Researcher: An arginine stands out at this site, meeting both an isoleucine and a glutamate of our 92-residue minibinder. It belongs to the target, a HEPN domain-containing protein from Betaproteobacteria.

The target sequence is MPRAAEYENLIKTKAFEAVAPTPGAIAGFLRNAADYRSTAEELGPGRHLQVFTLAYEGYFQVVQAVLEFYEVRTKDAGRNLAIQRVSTSLGVDSQEFAFITKAHERRNGTSYVSPFPPVSKAEAATMLSILAKYLPVAHTLTGTP

The starting binder is HELTDKEIEAYGSIIIMYEEFRKRGGKDPSVKSAKEMVKFFPESDEKLAFKEKFIEKYLENPLEPDPNFNEFAKALLEAVREERKEREEARQ

Backbone model:
Amino acid sequence: MPRAAEYENLIKTKAFEAVAPTPGAIAGFLRNAADYRSTAEELGPGRHLQVFTLAYEGYFQVVQAVLEFYEVRTKDAGRNLAIQRVSTSLGVDSQEFAFITKAHERRNGTSYVSPFPPVSKAEAATMLSILAKYLPVAHTLTGTP
Amino acid sequence: HELTDKEIEAYGSIIIMYEEFRKRGGKDPSVKSAKEMVKFFPESDEKLAFKEKFIEKYLENPLEPDPNFNEFAKALLEAVREERKEREEARQ
């Protein structure tokens, strides 16, 4: 798919760069997202940190699939911008977006800065529900069965 | 001449905010419409502080030729300042 203007505009800032399509990459990223979702669901919500972490990584695989569809990749500074750009393309609402934008910081905080406060049942469930909701939307957006 | 990684992120975030403002039918930027974008795309205190500094620098030598983008950046500067003040007051 040719780059939409919204994705092209981030190449000029050097946040993204243009890439040639890789056959099967979109489907590969979406399969990874589905694998993260399935694993998080099997663990159950009682393993809050693990469920949250897997669901977040699955959502980022969705982000990568959409970037691949629009023929761009992130450069070093572009990870948070990719989340922002793709989430608006998927139609994420403001409440969900607020959660997603803080999820990276939350995950890094619990893993590398402080174990407190621990990831809650609600945080884990919310991240998983967002992944579950937007994985099929990404399949539709990218035309991937 | 060369943007740092943090400046690249700030600039890109402003572009995304402006595009969302336009997608919602925005025509004449205002502090109110910019505040809606600040609320829709929430950031940490540290990122907001950096964004404020970046917008101040940007407005001294704008990179974008579109005057509406530059008016949005002016409105956004005030919106970011207001959001930061609101957060400070909430901590007191």
């Amino acid at each position: 798919m040719p780059r939409a203007a919204e994705y092209e505009n981030l190449i000029k800032t050097k946040a993204f760069e243009a890439v040639a399509p890789t056959p099967g990459a979109i489907a590969g990223f979406l399969r990874n997202a589905a694998d993260y979702r399935s694993t998080a669901e099997e663990l159950g919500p009682g393993r809050h940190l693990q469920v949250f972490t897997l669901a977040y990584e699955g959502y980022f695989q969705v982000v990568q699939a959409v970037l691949e569809f629009y023929e761009v990749r992130t450069k070093d500074a572009g990870r948070n911008l990719a989340i922002q750009r793709v989430s608006t393309s998927l139609g994420v609402d403001s409440q969900e977006f607020a959660f997603i934008t803080k999820a990276h910081e939350r995950r890094n905080g619990t893993s590398y800065v402080s174990p407190f406060p621990p990831v809650s049942k609600a945080e884990a469930a919310t991240m998983l529900s967002i992944l579950a909701k937007y994985l099929p939307v990404a399949h539709t957006l990218t035309g991937t069965p | 001449h060369e943007l740092t990684d943090k400046e690249i992120e700030a600039y890109g975030s402003i572009i995304i905010m402006y595009e969302e403002f336009r997608k919602r039918g925005g025509k004449d930027p205002s502090v109110k419409s910019a505040k809606e974008m600040v609320k829709f795309f929430p950031e940490s205190d540290e990122k907001l502080a950096f964004k404020e500094k970046f917008i101040e620098k940007y407005l001294e030598n704008p990179l974008e030729p579109d005057p509406n983008f530059n008016e949005f950046a002016k409105a956004l500067l005030e919106a970011v300042r207001e959001e930061r003040k609101e957060r400070e007051e909430a901590r007191q």

Modeller: Every structure and binding change we discuss is a computed prediction, not a measurement. The binder's first helix lies against target residues including L10, T13, Q84 and that arginine, R85. Binder F40, F41 and P42 cover a neighboring patch around target F97.

Researcher: The first mutant is S13N+E19Q. Binder S13 grazes target L81 and Q84, while binder E19 rests on target E6, hydrogen-bonds to N9 and forms a salt bridge with R85. True or false: relative to the start, this would favor binding.

Modeller: False; it is predicted to disfavor binding greatly. The binder sits differently, with N13 brushing target N80 and Q19 against target F97. Either the lost charge or the larger residue at 13 could be responsible. The start remains the current lead.

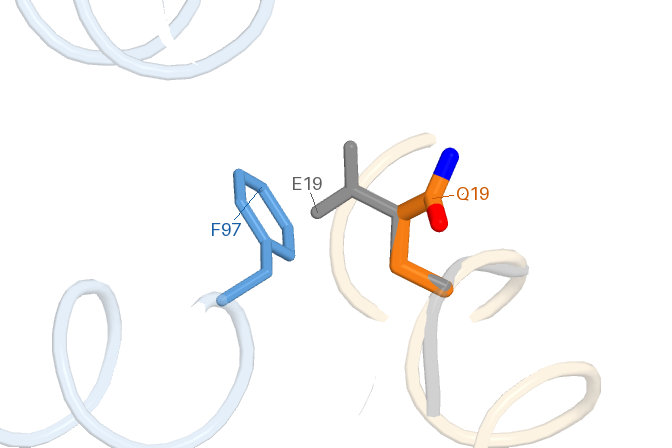
E19Q near target F97, with the binders overlaid, the old side chain gray, the new one orange and target residues blue. Throughout, dashed lines are the polar contacts of just the one model drawn; some don't hold up in repeat predictions, and the text doesn't count them.

Researcher: Binder K23 lightly touches target T88, as loop residue S44 does target E105. Is this binder improved by K23E+S44A?

Modeller: It appears not; predicted binding worsens sharply, and no reliable pose emerges. Such faint contacts don't explain so large a loss.

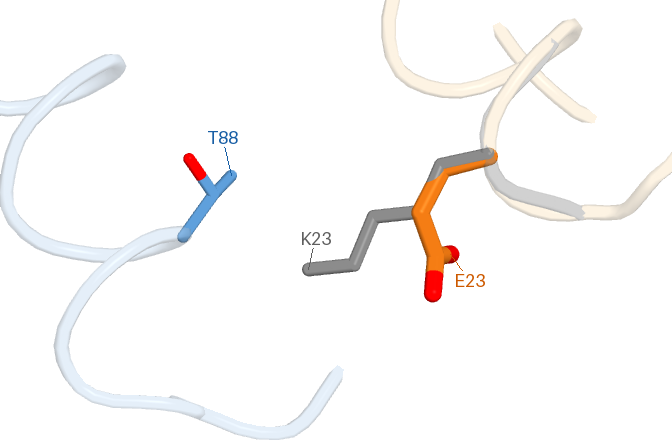
K23E overlaid on the starting pose, beside target T88.

Researcher: Binder E9 hydrogen-bonds to target N80, and loop residue P42 lies on target F97 and A98. Does the E9V+P42K mutant hold on more tightly?

Modeller: Seemingly not; its modelled grip loosens greatly, leaving its placement uncertain. Valine cannot make that hydrogen bond, and lysine replaces a rigid ring with a flexible, charged chain. Either might hurt.

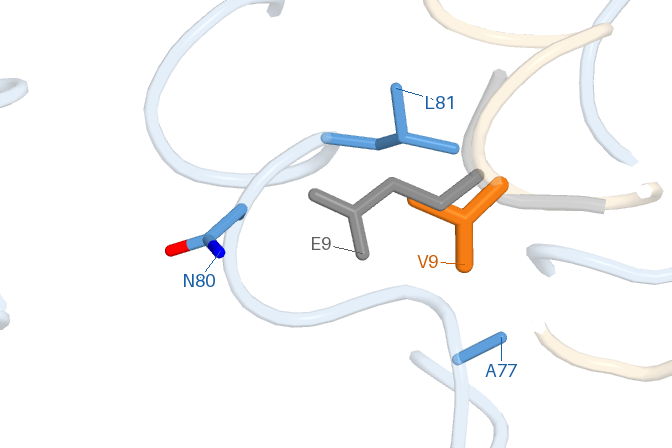
E9V overlaid on the starting pose, with target A77, N80 and L81.

Researcher: In the first helix, G12 skims target L10 and L81, and E20 skims target T88. Which better describes G12A+E20N: a stronger binder than the current lead, or a weaker one?

Modeller: A weaker one, by prediction. A12 settles against target L81, and N20 grazes target T88 and F97. Binder D5 trades target A77 for a salt bridge with K75, and binder F40 and P42 gain packing, but E9 loses its bond to target N80. The added methyl may nudge the helix aside, though E20N could contribute.

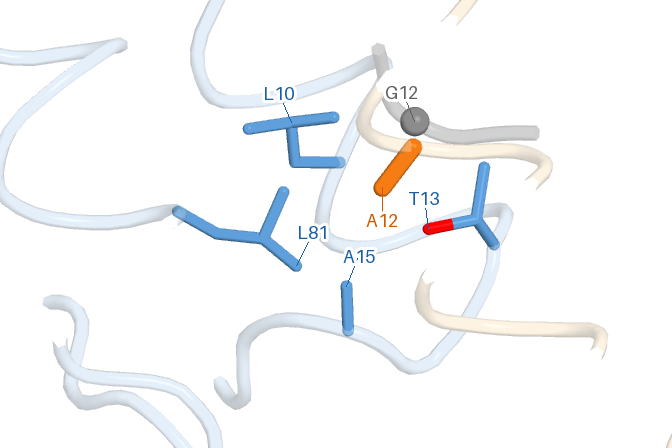
G12A among target L10, T13, A15 and L81.

Researcher: E19Y+F41I replaces the salt-bridge partner of target R85 and a loop phenylalanine resting on target T88 and F97. True or false: this would favor binding.

Modeller: False; predicted binding is about the same, so the lead stands. Y19 lacks the salt bridge but lies along target A5, E6 and N9, keeping the hydrogen bond to N9. I41 meets target Q84 and F97. New packing may offset what is lost.

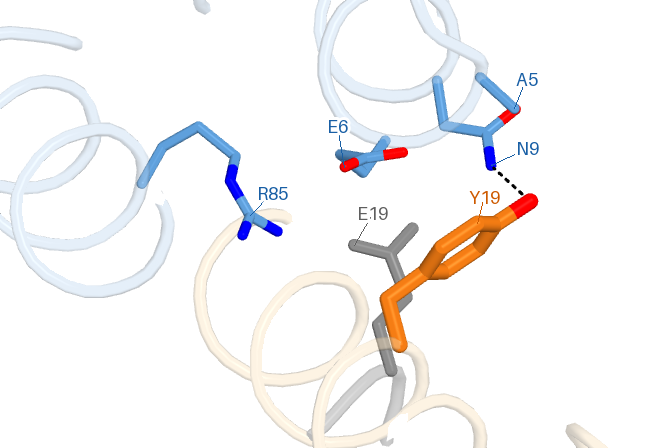
E19Y with target A5, E6, N9 and R85.

Researcher: Binder I15 brushes target N9, L10, K12 and T13. F40, in the second helix, sits on target S94, and F41 on target T88 and F97. Is the binder improved by I15R+F40L+F41Q?

Modeller: It appears not; computed binding is far worse, with no dependable pose. A long charged residue may fit poorly at 15, and removing both aromatic rings may weaken the neighboring patch.

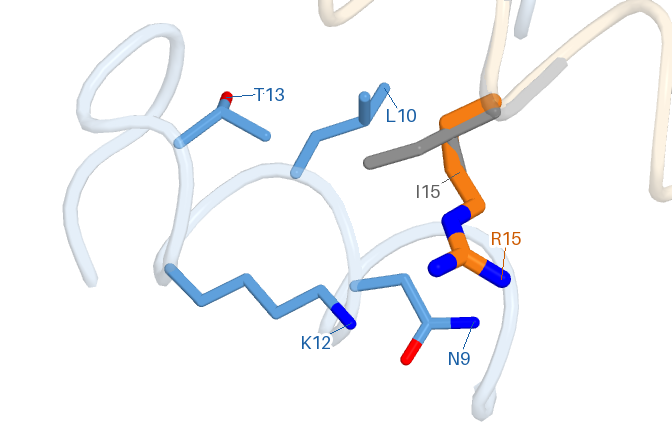
I15R overlaid on the starting pose, with target N9, L10, K12 and T13.

Researcher: Binder Y11 leans on target T13, and G12 lies close to target L10 and L81. Does Y11S+G12L hold the target more tightly?

Modeller: Seemingly not; its predicted grip is much looser, and it cannot be placed with confidence. Serine probably gives up packing, while leucine may need room that isn't there.

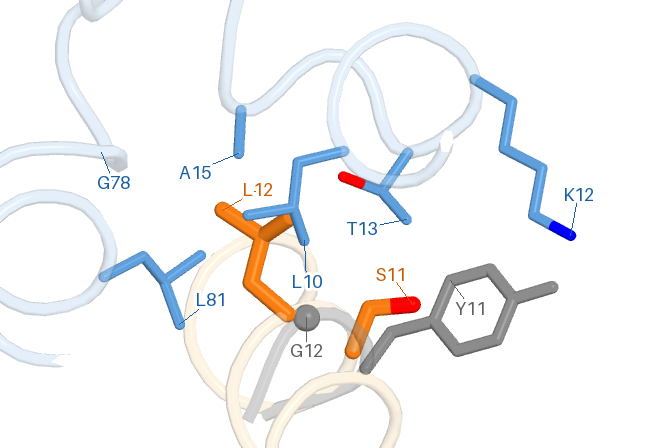
Y11S+G12L overlaid on the starting pose, near target L10, T13, A15 and L81.

Researcher: E9D+Y11L+I16S alters the binder's contacts with target N80, with T13, and with L10, Q84 and R85, respectively. Is it a stronger binder or a weaker one?

Modeller: A far weaker one in the predictions, without a trustworthy pose. Serine would leave much of isoleucine's space empty, and the shorter aspartate may not reach target N80. The three effects can't be separated here.

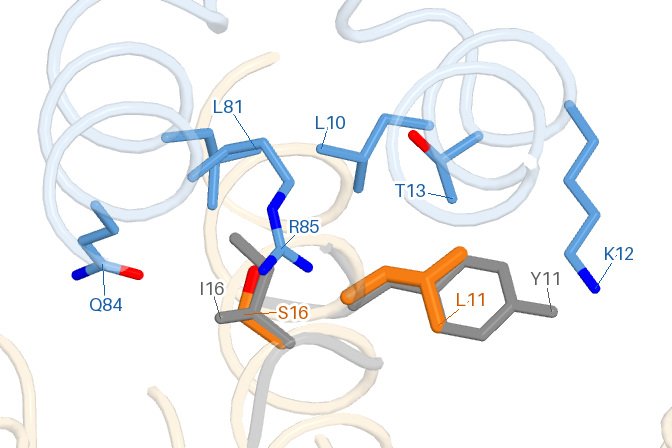
Y11L+I16S overlaid on the starting pose, near target L10, T13, Q84 and R85.

Researcher: Binder I8 rests on target K14 and A15, E19 engages target E6, N9 and R85, and N68, in the fourth helix, has no lasting contact. True or false: I8T+E19Q+N68L would favor binding.

Modeller: True; predicted binding improves, and this becomes the current lead. T8 keeps target A15, and L68 stays out of steady contact. Q19 lies against target E6 and hydrogen-bonds to its backbone and to R85. An amide can both donate and accept hydrogen bonds, which may suit this spot, though no substitution is isolated. Since E19Q is tolerated here, suspicion in the first mutant shifts toward S13N.

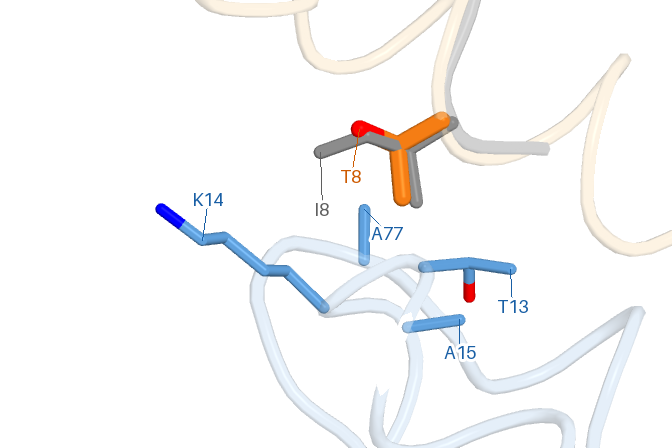
I8T with target T13, K14, A15 and A77.

Researcher: In this lead, Y11 still covers target T13, and G12 just reaches target L10 and L81. Is it improved by Y11E+G12A?

Modeller: It appears not; modelled binding falls steeply, and no convincing pose is found. Glutamate may be a poor cover for threonine's methyl group, and alanine may again crowd the helix.

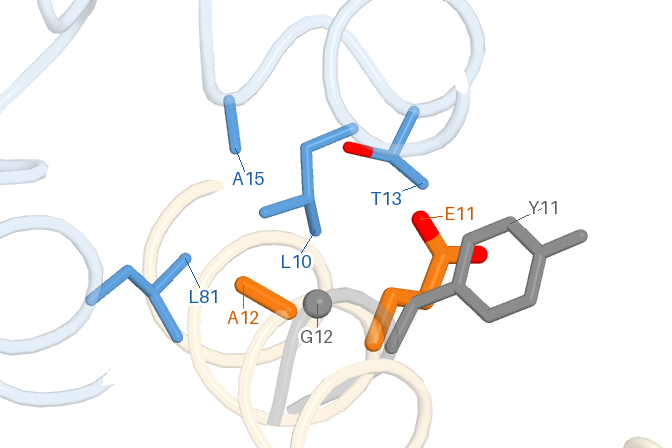
Y11E+G12A overlaid on the lead's pose, with target L10, T13, A15 and L81.

Researcher: Y11L+G12A+E64L changes those same two positions, plus a loop glutamate that forms a salt bridge with target K12. Does it hold on more tightly?

Modeller: Seemingly not; its computed grip loosens. L11 keeps target T13, A12 presses on target L81, and L64 finds no steady partner. F40 gains target F97, but E9 loses its bond to target N80, and I16 loses target L81. That hydrogen bond also disappears with G12A+E20N, which suggests alanine is the disturbance.

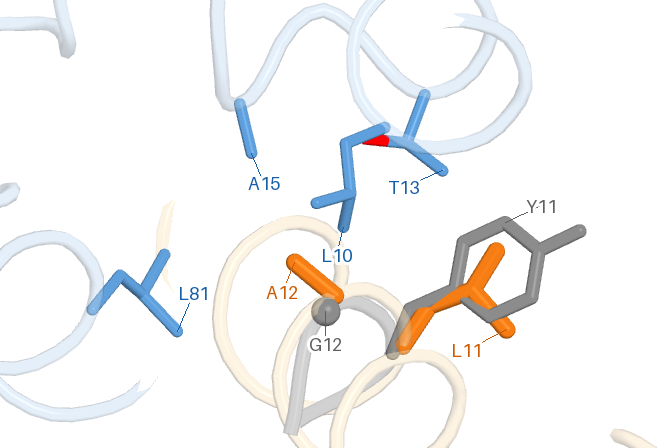
Y11L+G12A with target L10, T13, A15 and L81.

Researcher: Binder S13 only grazes target L81 and Q84, and F21, on the same helix, makes no stable contact. Is S13T+F21W stronger than the current lead, or weaker?

Modeller: Stronger, by prediction, so both substitutions are carried forward. Binder T13 nestles against target Q84 and hydrogen-bonds to it, and F40 gains target F97. W21 has no steady contact. Threonine keeps a hydroxyl while adding a methyl for packing, a plausible explanation, though tryptophan could help indirectly.

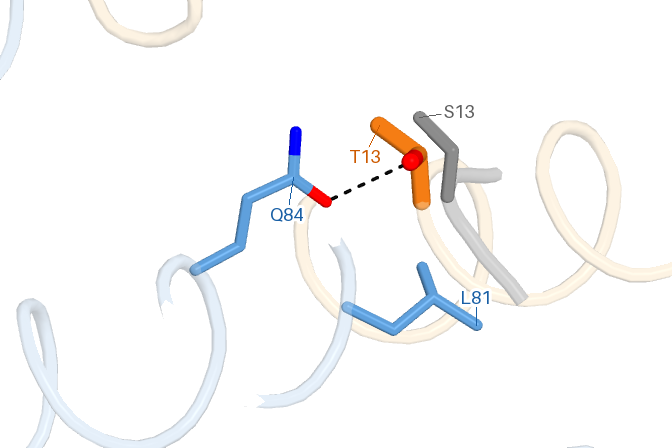
S13T beside target L81 and Q84.

Researcher: Binder F41 now sits on target Q84, T88 and F97, and its loop neighbor E43 brushes target Q84. True or false: F41Y+E43N would favor binding.

Modeller: False; it is expected to disfavor binding. Y41 keeps target F97 and hydrogen-bonds to T88 but leaves Q84, while binder N43 has no stable contact. P42 moves from target A98 to Q84 and T101, and binder E64 pairs with target K12. The new polar contacts may not repay the rearranged packing.

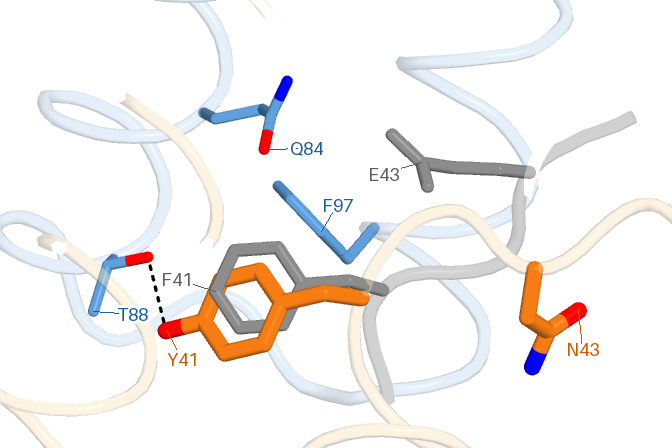
F41Y+E43N with target Q84, T88 and F97.

Researcher: In the current lead, Y11 rests on target T13, and E64 has no steady partner. Is the binder improved by Y11L+E64L?

Modeller: It appears so; predicted binding strengthens, making this the current lead. L11 keeps target T13, L64 covers target N9 and T13, and I15 gains target N9. The leucines seem to form a nonpolar cover over that target helix. The same pair loses ground alongside G12A, which again implicates alanine, although that mutant also lacks S13T+F21W.

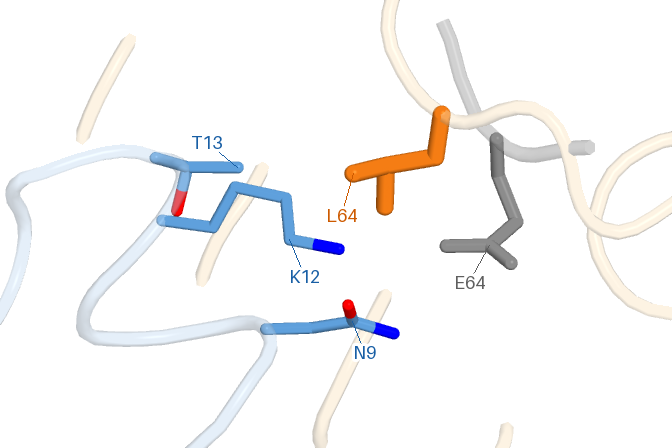
E64L with target N9, K12 and T13.

Researcher: Binder I16 fits among target L10, L81, Q84 and R85. F41 lies on target Q84, T88 and F97, and L64 on target N9 and T13. Does I16M+F41M+L64Q hold on more tightly?

Modeller: Seemingly not; its predicted grip loosens greatly. M16 loses target L10, M41 keeps only target F97, and Q64 has no lasting contact. Binder T13 also lets go of target Q84, and I15 of target N9. Methionine is nonpolar too, so shape may matter, but the polar glutamine could share the blame.

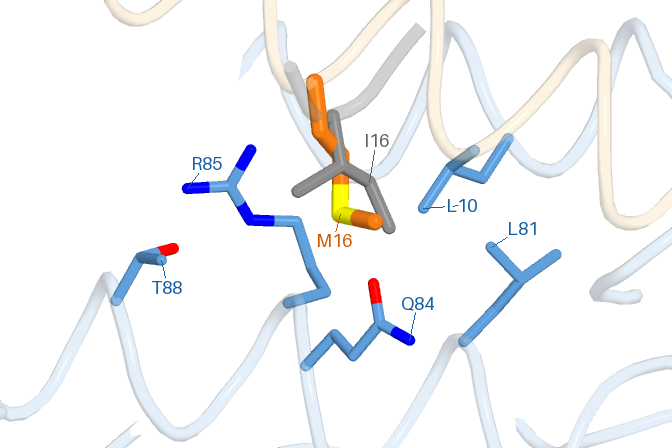
I16M among target L10, L81, Q84, R85 and T88.

Researcher: T8D+I16H changes the threonine on target A15 and that same isoleucine. Is this a stronger binder or a weaker one?

Modeller: A much weaker one, as modelled, with its position unresolved. Histidine's flat, polar ring probably suits the target's leucines poorly, and aspartate puts a charge beside an alanine.

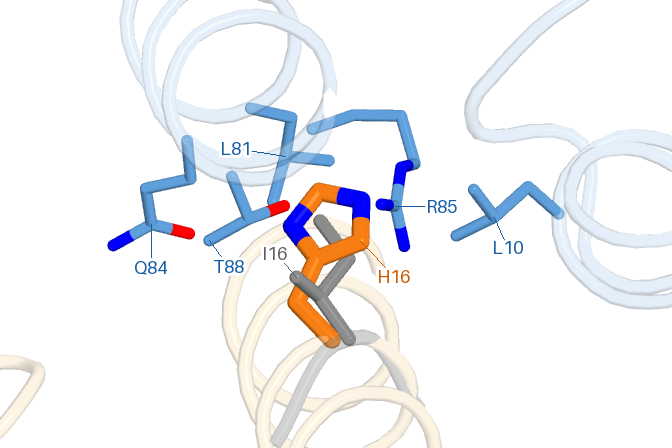
I16H overlaid on the lead's pose, with target L10, L81, Q84 and R85.

Researcher: I16Y+E20R replaces that isoleucine and the glutamate skimming target T88. True or false: relative to the current lead, this would favor binding.

Modeller: False; it is predicted to disfavor binding severely. The binder relocates, with Y16 on target D35, Y36 and T39, and binder R20 without a steady partner. Tyrosine may be too large for the original hollow, and arginine may be repelled by target R85.

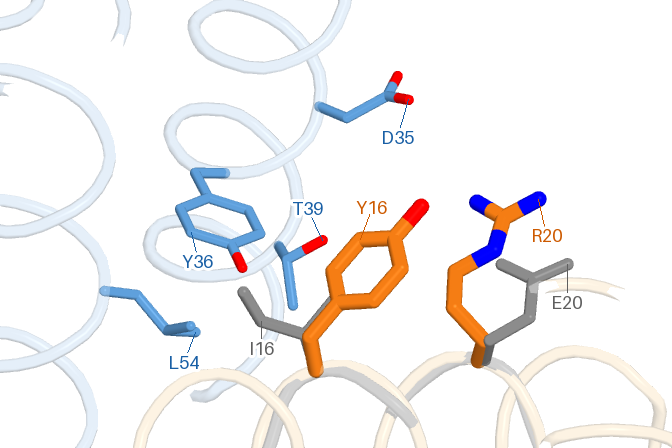
I16Y+E20R with the binders overlaid, near target D35, Y36, T39 and L54.

Researcher: Binder L11 contacts target T13, and I15 contacts target N9 and L10. Is the binder improved by L11Y+I15V?

Modeller: It appears not; computed binding is far worse. Y11 still meets target T13, but V15 retains only target L10. I16 loses target Q84, and L64 loses target N9. Earlier leads accommodate tyrosine, so the shorter valine is a suspect, though tyrosine may also fit less well with L64 present.

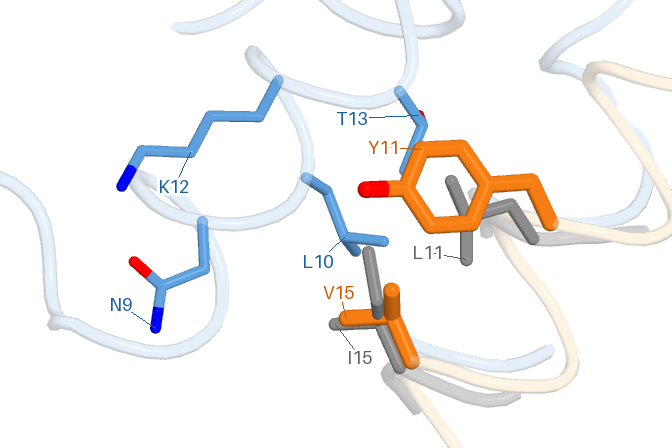
L11Y+I15V with target N9, L10, K12 and T13.

Researcher: Which design is best overall?

Modeller: The one carrying I8T+Y11L+S13T+E19Q+F21W+E64L+N68L. It is predicted to bind far better than the start, with a confidently modelled interface.

Its sequence is HELTDKETEALGTIIIMYQEWRKRGGKDPSVKSAKEMVKFFPESDEKLAFKEKFIEKYLENPLLPDPLFNEFAKALLEAVREERKEREEARQ

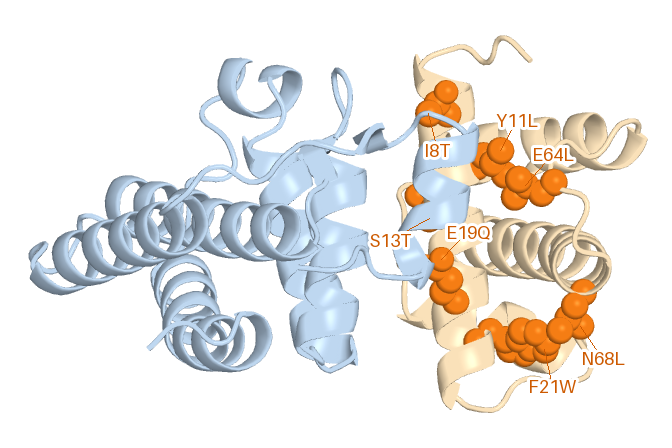
The final complex, with the target pale blue, the binder pale orange and side chains that differ from the start as orange spheres.

Researcher: What does this target want from a binder?

Modeller: The predictions favor a helix with a branched, nonpolar center: I16 among target L10, L81, Q84 and R85, I15 on target N9 and L10, and leucines at 11 and 64 over target T13. Glycine at 12 seems to let that helix sit close. Around it they favor hydrogen bonds, from binder E9 to target N80, binder T13 to target Q84, and binder Q19 to target E6 and R85, with binder T8 resting on target A15. Binder F40, F41 and P42 supply rings for the patch around target F97.

They disfavor mutants that enlarge position 12, put serine or glutamate at 11, shorten or charge 15, or replace I16 with something smaller, more flexible or aromatic. Mutants with glutamine, methionine or tyrosine at 41 also lose ground, while one with isoleucine holds level. Because the substitutions come in groups, each preference is an inference, and W21 and L68 may simply be passengers.